Nanobody swaps against ribosomal protein L25

The target was the 50S ribosomal protein L25 of Buchnera aphidicola.

Target sequence: MIIIYGEERIHTGKSASRRLRKNNNQIPSIIYGPKKPILHISLDHNTVFHLQQNNNFNNCLLTIKIAHKSYVVSVHAVQRHCFKKKILHIDFLYQ

Starting nanobody, numbered sequentially along its chain: DVQLQASGGGSVQAGGSLRLSCVASQNLGSDIPMGWYRQVPGSQRERVALIQNDEKVYAGSVEGRFTISRDNAKNSIYLQMNNLKPEDSAVYYCRADDTKSYWGQGTQVTVSS

Structure prediction before any mutation:
């Protein structure tokens, strides 16, 4: 079972997302699914990048822990930089 | 099963506009996420826009230029694409994430410089 720790985002605009990526090396991400609200989160880029290289990250169930809550999710879409080995955004579906 | 029919693609010059449409075969309700995705050959599909209830989420590369909307009476979502750039060229797909996830067939968008 892959477990990833994340944080709920307070600021979700364009400039906040850029700051997350550049200053904090984080990936802005969302979790959504039928009849549940969209949850905006951030994940550590290096943690996720290594998981993708060493695990079947994109094809398995994941647990994302945020404070005292856990969410079982699957990877739904990944946005990558076209020239750099950087993950720009991840969409997750609630399980 | 739900069938999704995407249309509205075409060729435009950079700076132009297109409006994509996606019609669902049945009423899905506003609390079902629906969205637009695009794919360039050799790459994975990327999420361009998502709508669920009143909330809209855009990829950073299109924010401010593209607008997703939903017309529940017509079981449809739309993507208004303004100020198109050559890097927006792709096959565009619509998707609905109900109990199962459903994909529409693609519609080609080509933006020439």
């Amino acid at each position: 079972m892959i477990i990833i720790y994340g944080e709920e985002r307070i600021h979700t605009g364009k400039s906040a997302s850029r700051r997350l990526r550049k200053n904090n090396n984080q990936i802005p991400s969302i979790i959504y699914g039928p009849k549940k609200p969209i949850l905006h989160i951030s994940l550590d880029h290096n943690t996720v990048f290594h998981l993708q290289q060493n695990n079947n990250f994109n094809n398995c169930l994941l647990t994302i822990k945020i404070a005292h809550k856990s969410y079982v999710v699957s990877v739904h879409a990944v946005q990558r930089h076209c020239f750099k080995k950087k993950i720009l955004h991840i969409d997750f579906l609630y399980q | 099963d739900v069938q999704l029919q995407a249309s509205g693609g075409g060729s435009v010059q950079a700076g132009g506009s297109l409006r994509l449409s996606c019609v669902a075969s049945q009423n899905l309700g506003s609390d079902i996420p629906m969205g637009w995705y695009r794919q360039v050959p050799g790459s994975q599909r990327e999420r361009v826009a998502l709508i669920q209830n009143d909330e809209k989420v855009y990829a950073g590369s299109v924010e401010g230029r593209f607008t997703i909307s939903r017309d529940n009476a017509k079981n449809s979502i739309y993507l208004q694409m303004n100020n198109l750039k050559p890097e927006d060229s792709a096959v565009y797909y619509c998707r609905a994430d109900d109990t199962k996830s459903y994909w529409g067939q693609g519609t080609q968008v080509t933006v020439s410089s």

All structures and binding effects described here were computed, and none was tested experimentally.

Round 1. With p.Pro33Ala/p.Asp97Ser/p.Ser101Gly, predicted binding was much weaker than for the starting reference. In CDR1, Pro33 had rested against the target's Tyr32, Gly33 and Pro34, whereas alanine reached only Tyr32. In CDR3, Ser97 traded aspartate's contacts with target His76 and Leu93 for Tyr32, and Gly101 made no lasting contact. Shrinking these side chains probably left the surface poorly covered.

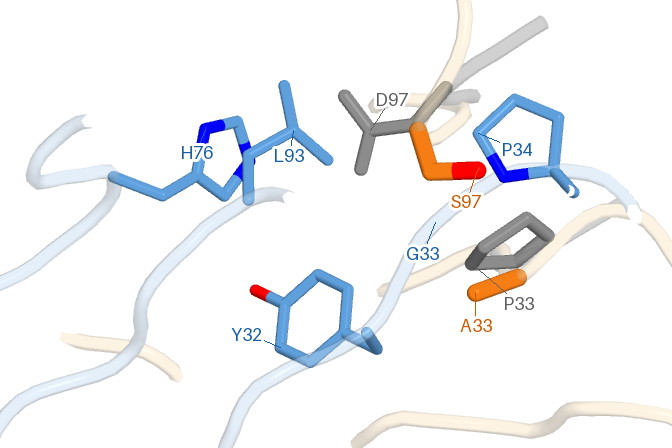
p.Asp97Ser and p.Pro33Ala near target Tyr32, Gly33, Pro34, His76 and Leu93, with old side chains gray, new ones orange and target residues blue. Only one of the repeated predictions is pictured each time, with dashes for its possible hydrogen bonds; the discussion ignores those that don't recur across predictions.

Round 2. The pair p.Asp31Gly/p.Leu50Val was computed to be highly unfavorable. Gly31 in CDR1 kept the main-chain hydrogen bond to target Lys35 but no longer packed against it. Val50 in CDR2 still met target Tyr32, though perhaps less snugly than the longer leucine.

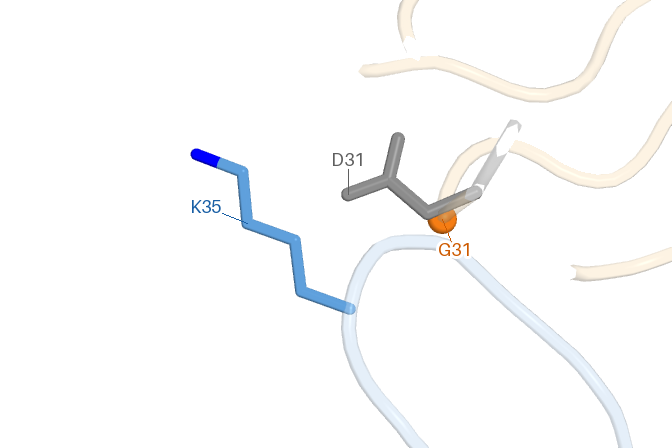
p.Asp31Gly beside target Lys35.

Round 3. Introducing p.Leu50Tyr/p.Asp98Ser was predicted to impair binding severely. No reliable bound arrangement emerged. Leu50 had lain against target Tyr32, while Asp98 in CDR3 only grazed Pro34, so crowding by the new ring was a plausible but unproven cause.

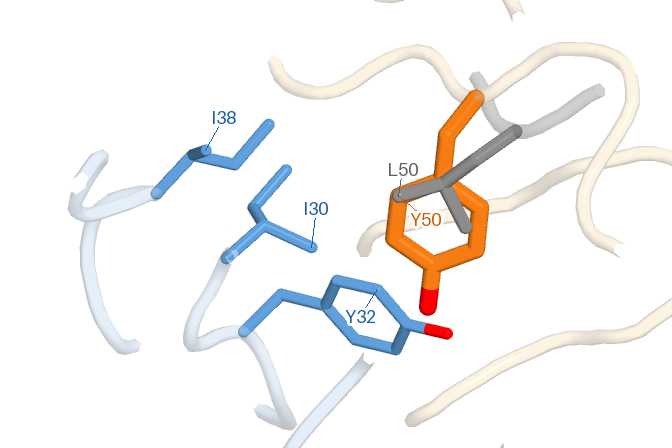
p.Leu50Tyr with target Ile30, Tyr32 and Ile38.

Round 4. After p.Arg95Lys/p.Asp97Glu, predicted binding was essentially unchanged, and the reference stayed. In CDR3, Lys95 preserved arginine's hydrogen bond to target His76 without its packing. Glu97 kept touching target Leu93 but lost its bond to His76. These charge-preserving swaps were apparently tolerated together.

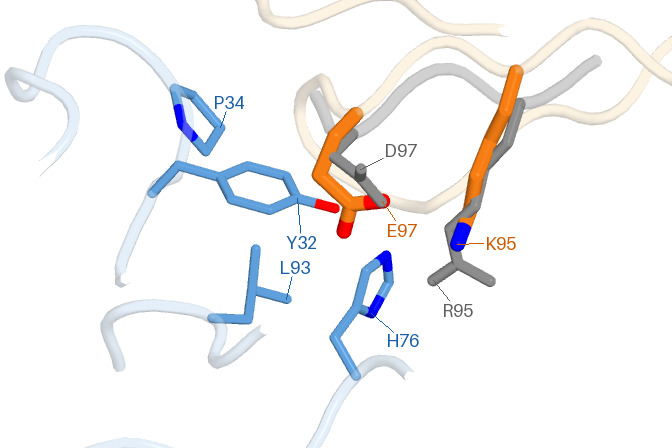
p.Asp97Glu and p.Arg95Lys among target Tyr32, Pro34, His76 and Leu93.

Round 5. With p.Asp31Ser/p.Ala59Ile/p.Asp97Tyr, predicted binding was stronger, and this became the reference. Ser31 retained aspartate's contacts with target Lys35. Ile59 in CDR2 packed against target Gln79, which alanine had hardly reached. Tyr97 gave up the His76 bond but spanned target Pro34 and Leu93. The binder's Arg95 gained a bond to the His76 backbone, while its Tyr37 lost one to Tyr32. Extra nonpolar contact may have helped, though no swap was tested alone.

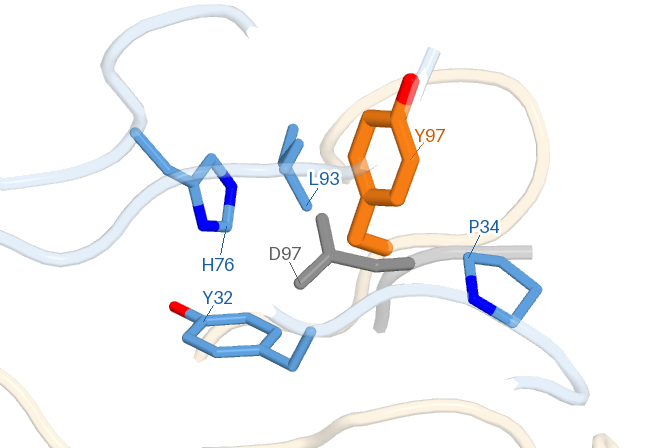
p.Asp97Tyr with target Tyr32, Pro34, His76 and Leu93.

Round 6. The combination p.Ser31Asp/p.Leu50Phe/p.Asp98Ser was computed to be very unfavorable. The complex could not be modeled with confidence. A ring again replaced the leucine facing target Tyr32, suggesting limited room, but both aromatic variants also carried Ser98, which could have been responsible.

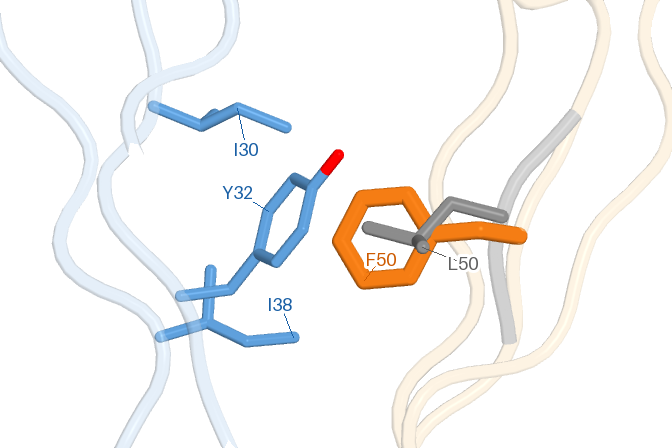
p.Leu50Phe near target Ile30, Tyr32 and Ile38.

Round 7. Swapping in p.Leu50Met/p.Arg95His left predicted binding about level, so neither change was kept. Flexible Met50 maintained contact with target Tyr32 and extended to Ile38. His95 packed against target His76 without arginine's hydrogen bonds, while framework Tyr37 bonded to both Tyr32 and His76, possibly compensating.

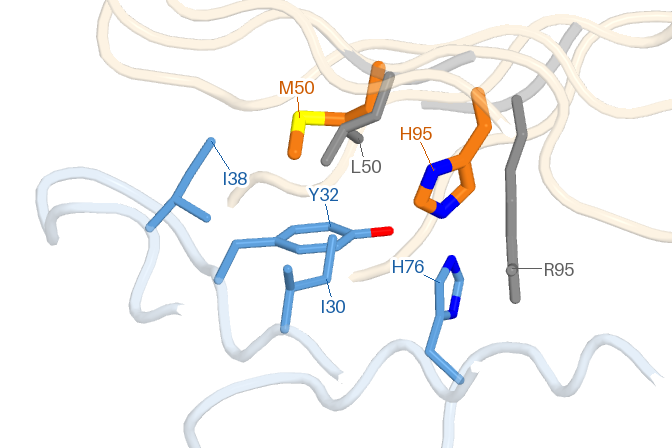
p.Leu50Met and p.Arg95His alongside target Ile30, Tyr32, Ile38 and His76.

Round 8. For p.Ile32Glu/p.Leu50Pro, predicted binding was far weaker. No dependable binding geometry was found. Glutamate put a charge where CDR1's Ile32 had touched the nonpolar target Pro34, and proline may have distorted the binder strand facing Tyr32.

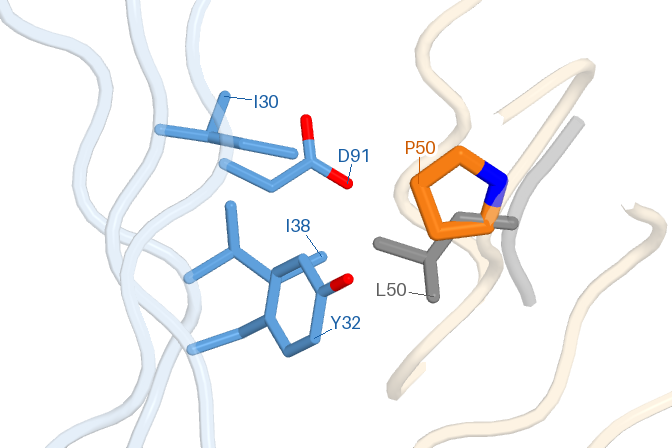
p.Leu50Pro with target Ile30, Tyr32, Ile38 and Asp91.

Round 9. The swaps p.Val57Thr/p.Arg95Ser were predicted to impair binding greatly. Thr57 in CDR2, like valine, only brushed target Ile30, Ile38 and His40. Ser95 lost all of arginine's contacts with target His76, probably being too short. New bonds from the binder's Tyr37 to Tyr32 and His76 did not offset the changes.

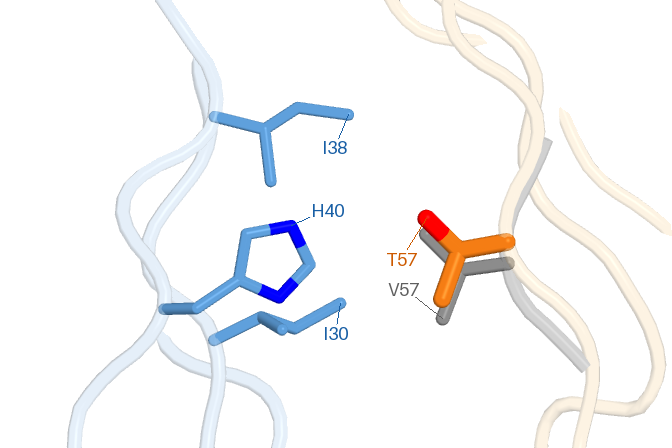
p.Val57Thr near target Ile30, Ile38 and His40.

Round 10. With p.Glu55Phe/p.Arg95Ile/p.Asp98Gly, predicted binding was much weaker. The nanobody's placement became uncertain. Glu55 in CDR2 had hydrogen-bonded to target His40, and Arg95 to His76. Neither replacement side chain could form such bonds, a likely cost, although glycine may also have loosened CDR3.

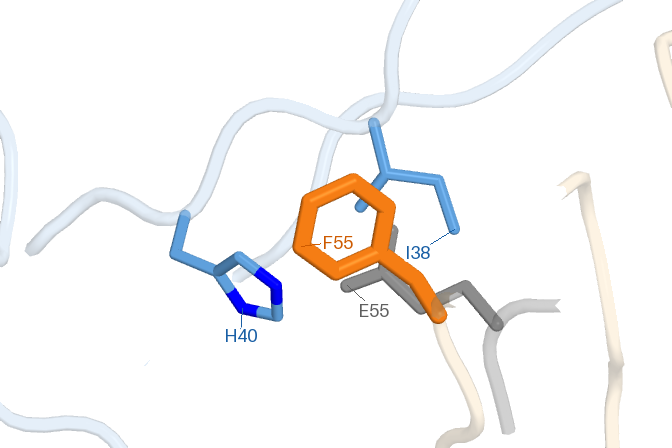
p.Glu55Phe beside target Ile38 and His40.

Round 11. Combining p.Ser31Tyr/p.Glu55Gln was computed to be strongly unfavorable. Tyr31 kept serine's contacts with target Lys35. Gln55 still lay against target Ile38 but bonded to its backbone instead of to His40, and the binder's Arg95 lost its bond to the His76 backbone. Either the missing acid or the bulk at 31 could have mattered.

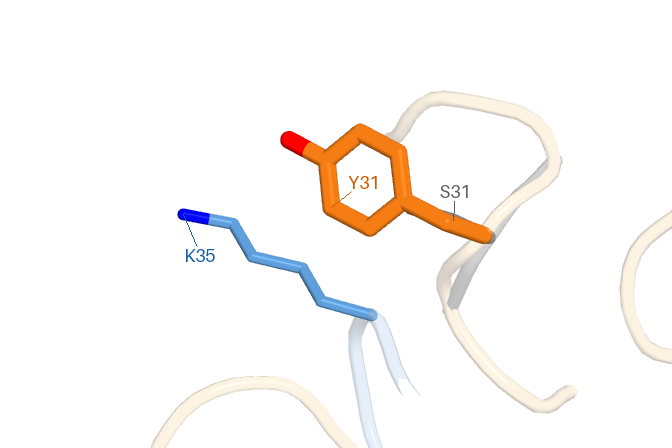
p.Ser31Tyr next to target Lys35.

Round 12. The set p.Ile32Thr/p.Ile59Gln/p.Tyr97Val made little difference to predicted binding and was not adopted. Thr32 let go of target Pro34, but Val97 still covered Pro34 and Leu93 and added His76. Gln59 packed against target Gln79 as isoleucine had, suggesting that reach mattered more there than polarity.

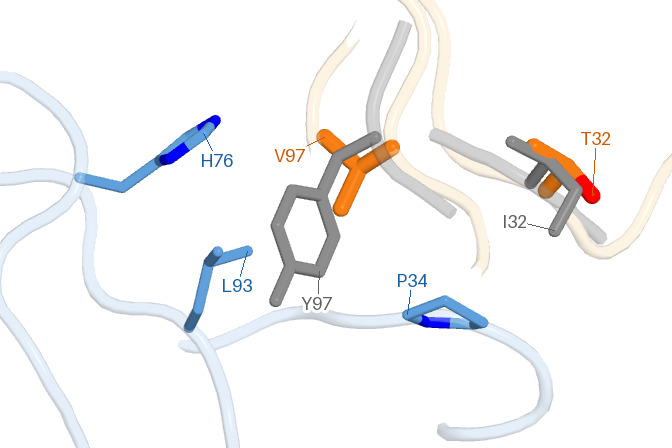
p.Tyr97Val and p.Ile32Thr with target Pro34, His76 and Leu93.

Round 13. Adding p.Ser31Leu/p.Ser101Arg was predicted to impair binding sharply. Leu31 preserved the contacts with target Lys35, while Arg101 found no steady partner where serine had skimmed target His76. The binder's unchanged Arg95 lost its whole hold on His76, perhaps disturbed by the new positive charge nearby.

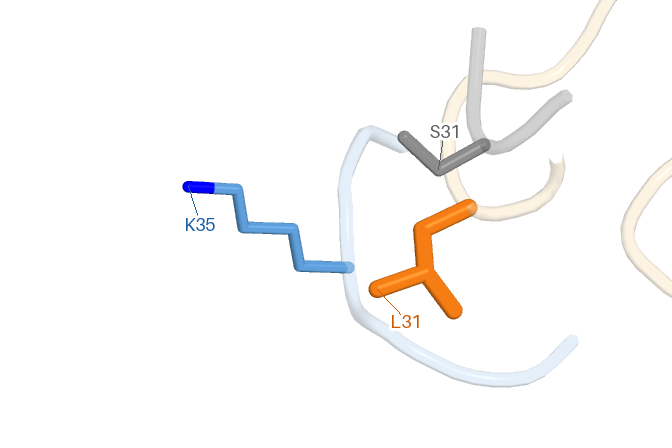
p.Ser31Leu against target Lys35.

Round 14. Following p.Gln52Val/p.Tyr97Asp, predicted binding was stronger, and both swaps entered the reference. Val52 in CDR2 kept glutamine's packing against target Ile38 but gave up hydrogen bonds to the backbone of Gly33 and Lys36. The restored Asp97 left target Pro34, bonded to His76 and packed against His76 and Leu93. Valine may have suited the nonpolar Ile38, and aspartate the polar histidine, but their contributions were not separated.

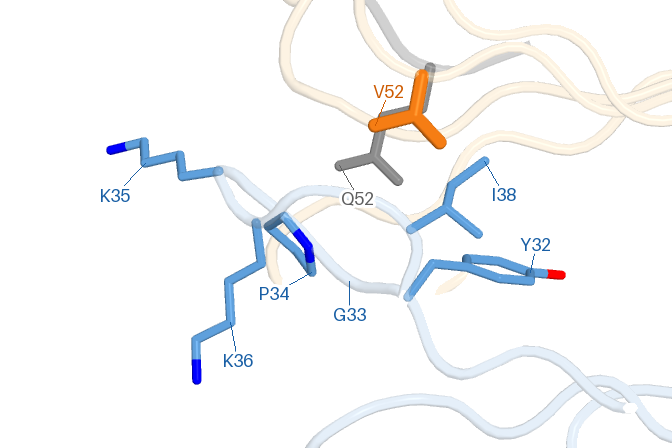
p.Gln52Val with target Tyr32, Gly33, Pro34, Lys35, Lys36 and Ile38.

Round 15. The trio p.Ser31Thr/p.Asp97Met/p.Ser101Thr was computed to be very unfavorable. Thr31 held target Lys35 as before, and Thr101 made no persistent contact. Met97 packed against target Tyr32 and Leu93 but abandoned His76, and the binder's Arg95 lost its packing and backbone bond there too. The looser grip on His76 may have outweighed new contacts elsewhere.

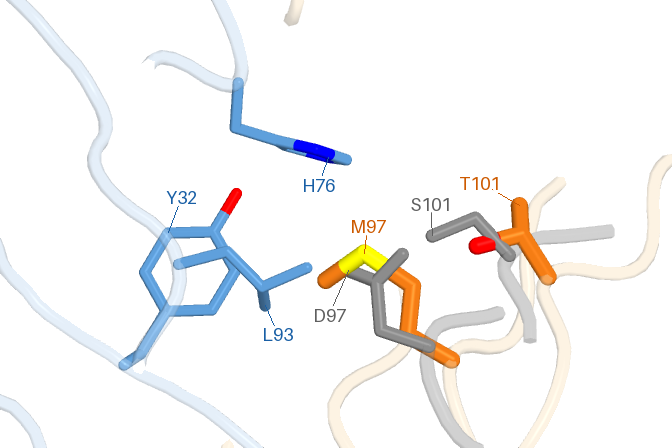
p.Asp97Met and p.Ser101Thr near target Tyr32, His76 and Leu93.

Round 16. With p.Ser31Asp/p.Ile32Val, predicted binding was weaker. Asp31 matched serine's contacts with target Lys35, but the shorter Val32 fell away from Pro34. The binder's Arg95 also lost part of its hold on His76, and Asp97 left Leu93. Since round 12 had tolerated losing position 32's contact, these indirect losses may have counted more.

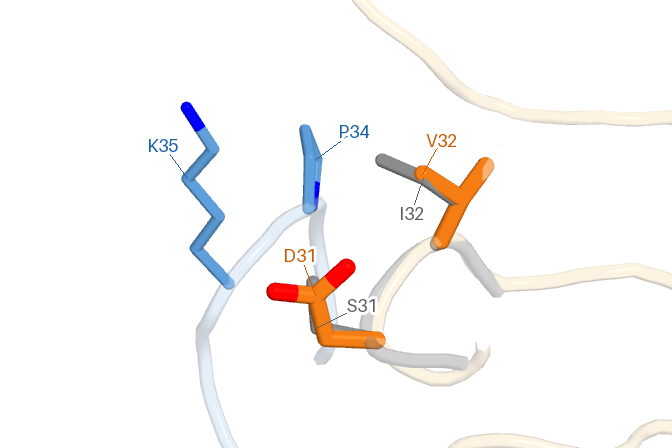
p.Ser31Asp and p.Ile32Val beside target Pro34 and Lys35.

Round 17. The pair p.Lys56Thr/p.Asp98Tyr was predicted to impair binding. Position 56 in CDR2 had no stable target contact before or after, and Tyr98 lost aspartate's faint touch on target Pro34. The effect seemed indirect, as the binder's Glu55 switched its bond from His40 to the Ile38 backbone and Asp97 slipped off Leu93.

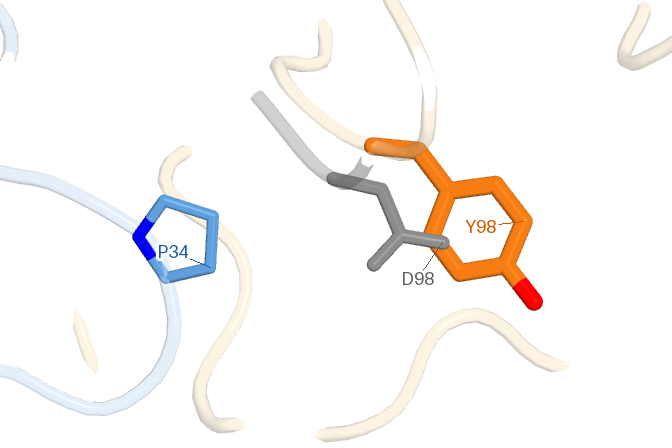
p.Asp98Tyr near target Pro34.

The best design was the reference from round 14, which carried p.Asp31Ser/p.Gln52Val/p.Ala59Ile relative to the start. Its interface was modeled with confidence, and its predicted binding was much stronger than the starting nanobody's.

Final sequence: DVQLQASGGGSVQAGGSLRLSCVASQNLGSSIPMGWYRQVPGSQRERVALIVNDEKVYIGSVEGRFTISRDNAKNSIYLQMNNLKPEDSAVYYCRADDTKSYWGQGTQVTVSS

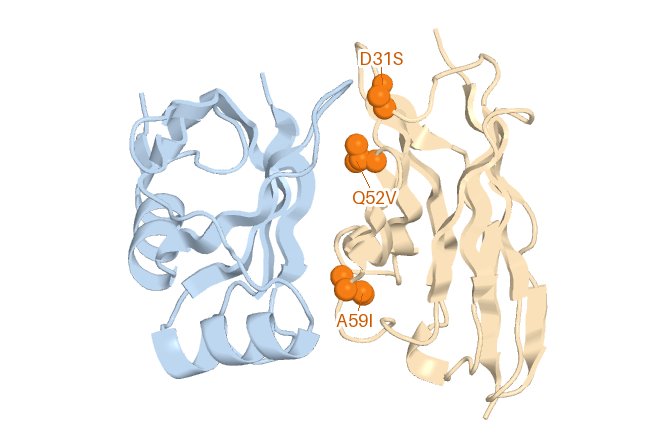
The final complex, with the target pale blue, the binder pale orange and side chains that differ from the start as orange spheres.

The predictions favored nonpolar cover for the target's Tyr32, Pro34 and Ile38, supplied by the binder's Ile32, Pro33, Leu50 and Val52, with methionine tolerated at 50. They favored a small serine at 31, whose backbone bonded to target Lys35, and a side chain at 59 long enough to reach Gln79. Around these sat polar anchors: binder Glu55 to target His40, Arg95 and Asp97 to His76, framework Arg47 in a salt bridge with Asp91, and the Gly60 backbone to Lys14. Position 95 seemed to need a sizable polar side chain, while 97 accepted several kinds.

The predictions argued against rings or proline at 50, bulk at 31, serine or isoleucine at 95, and replacing Pro33, Glu55, Asp98 or Ser101. Each of these was tried only alongside other swaps, so the cautions apply most firmly to the combinations tested.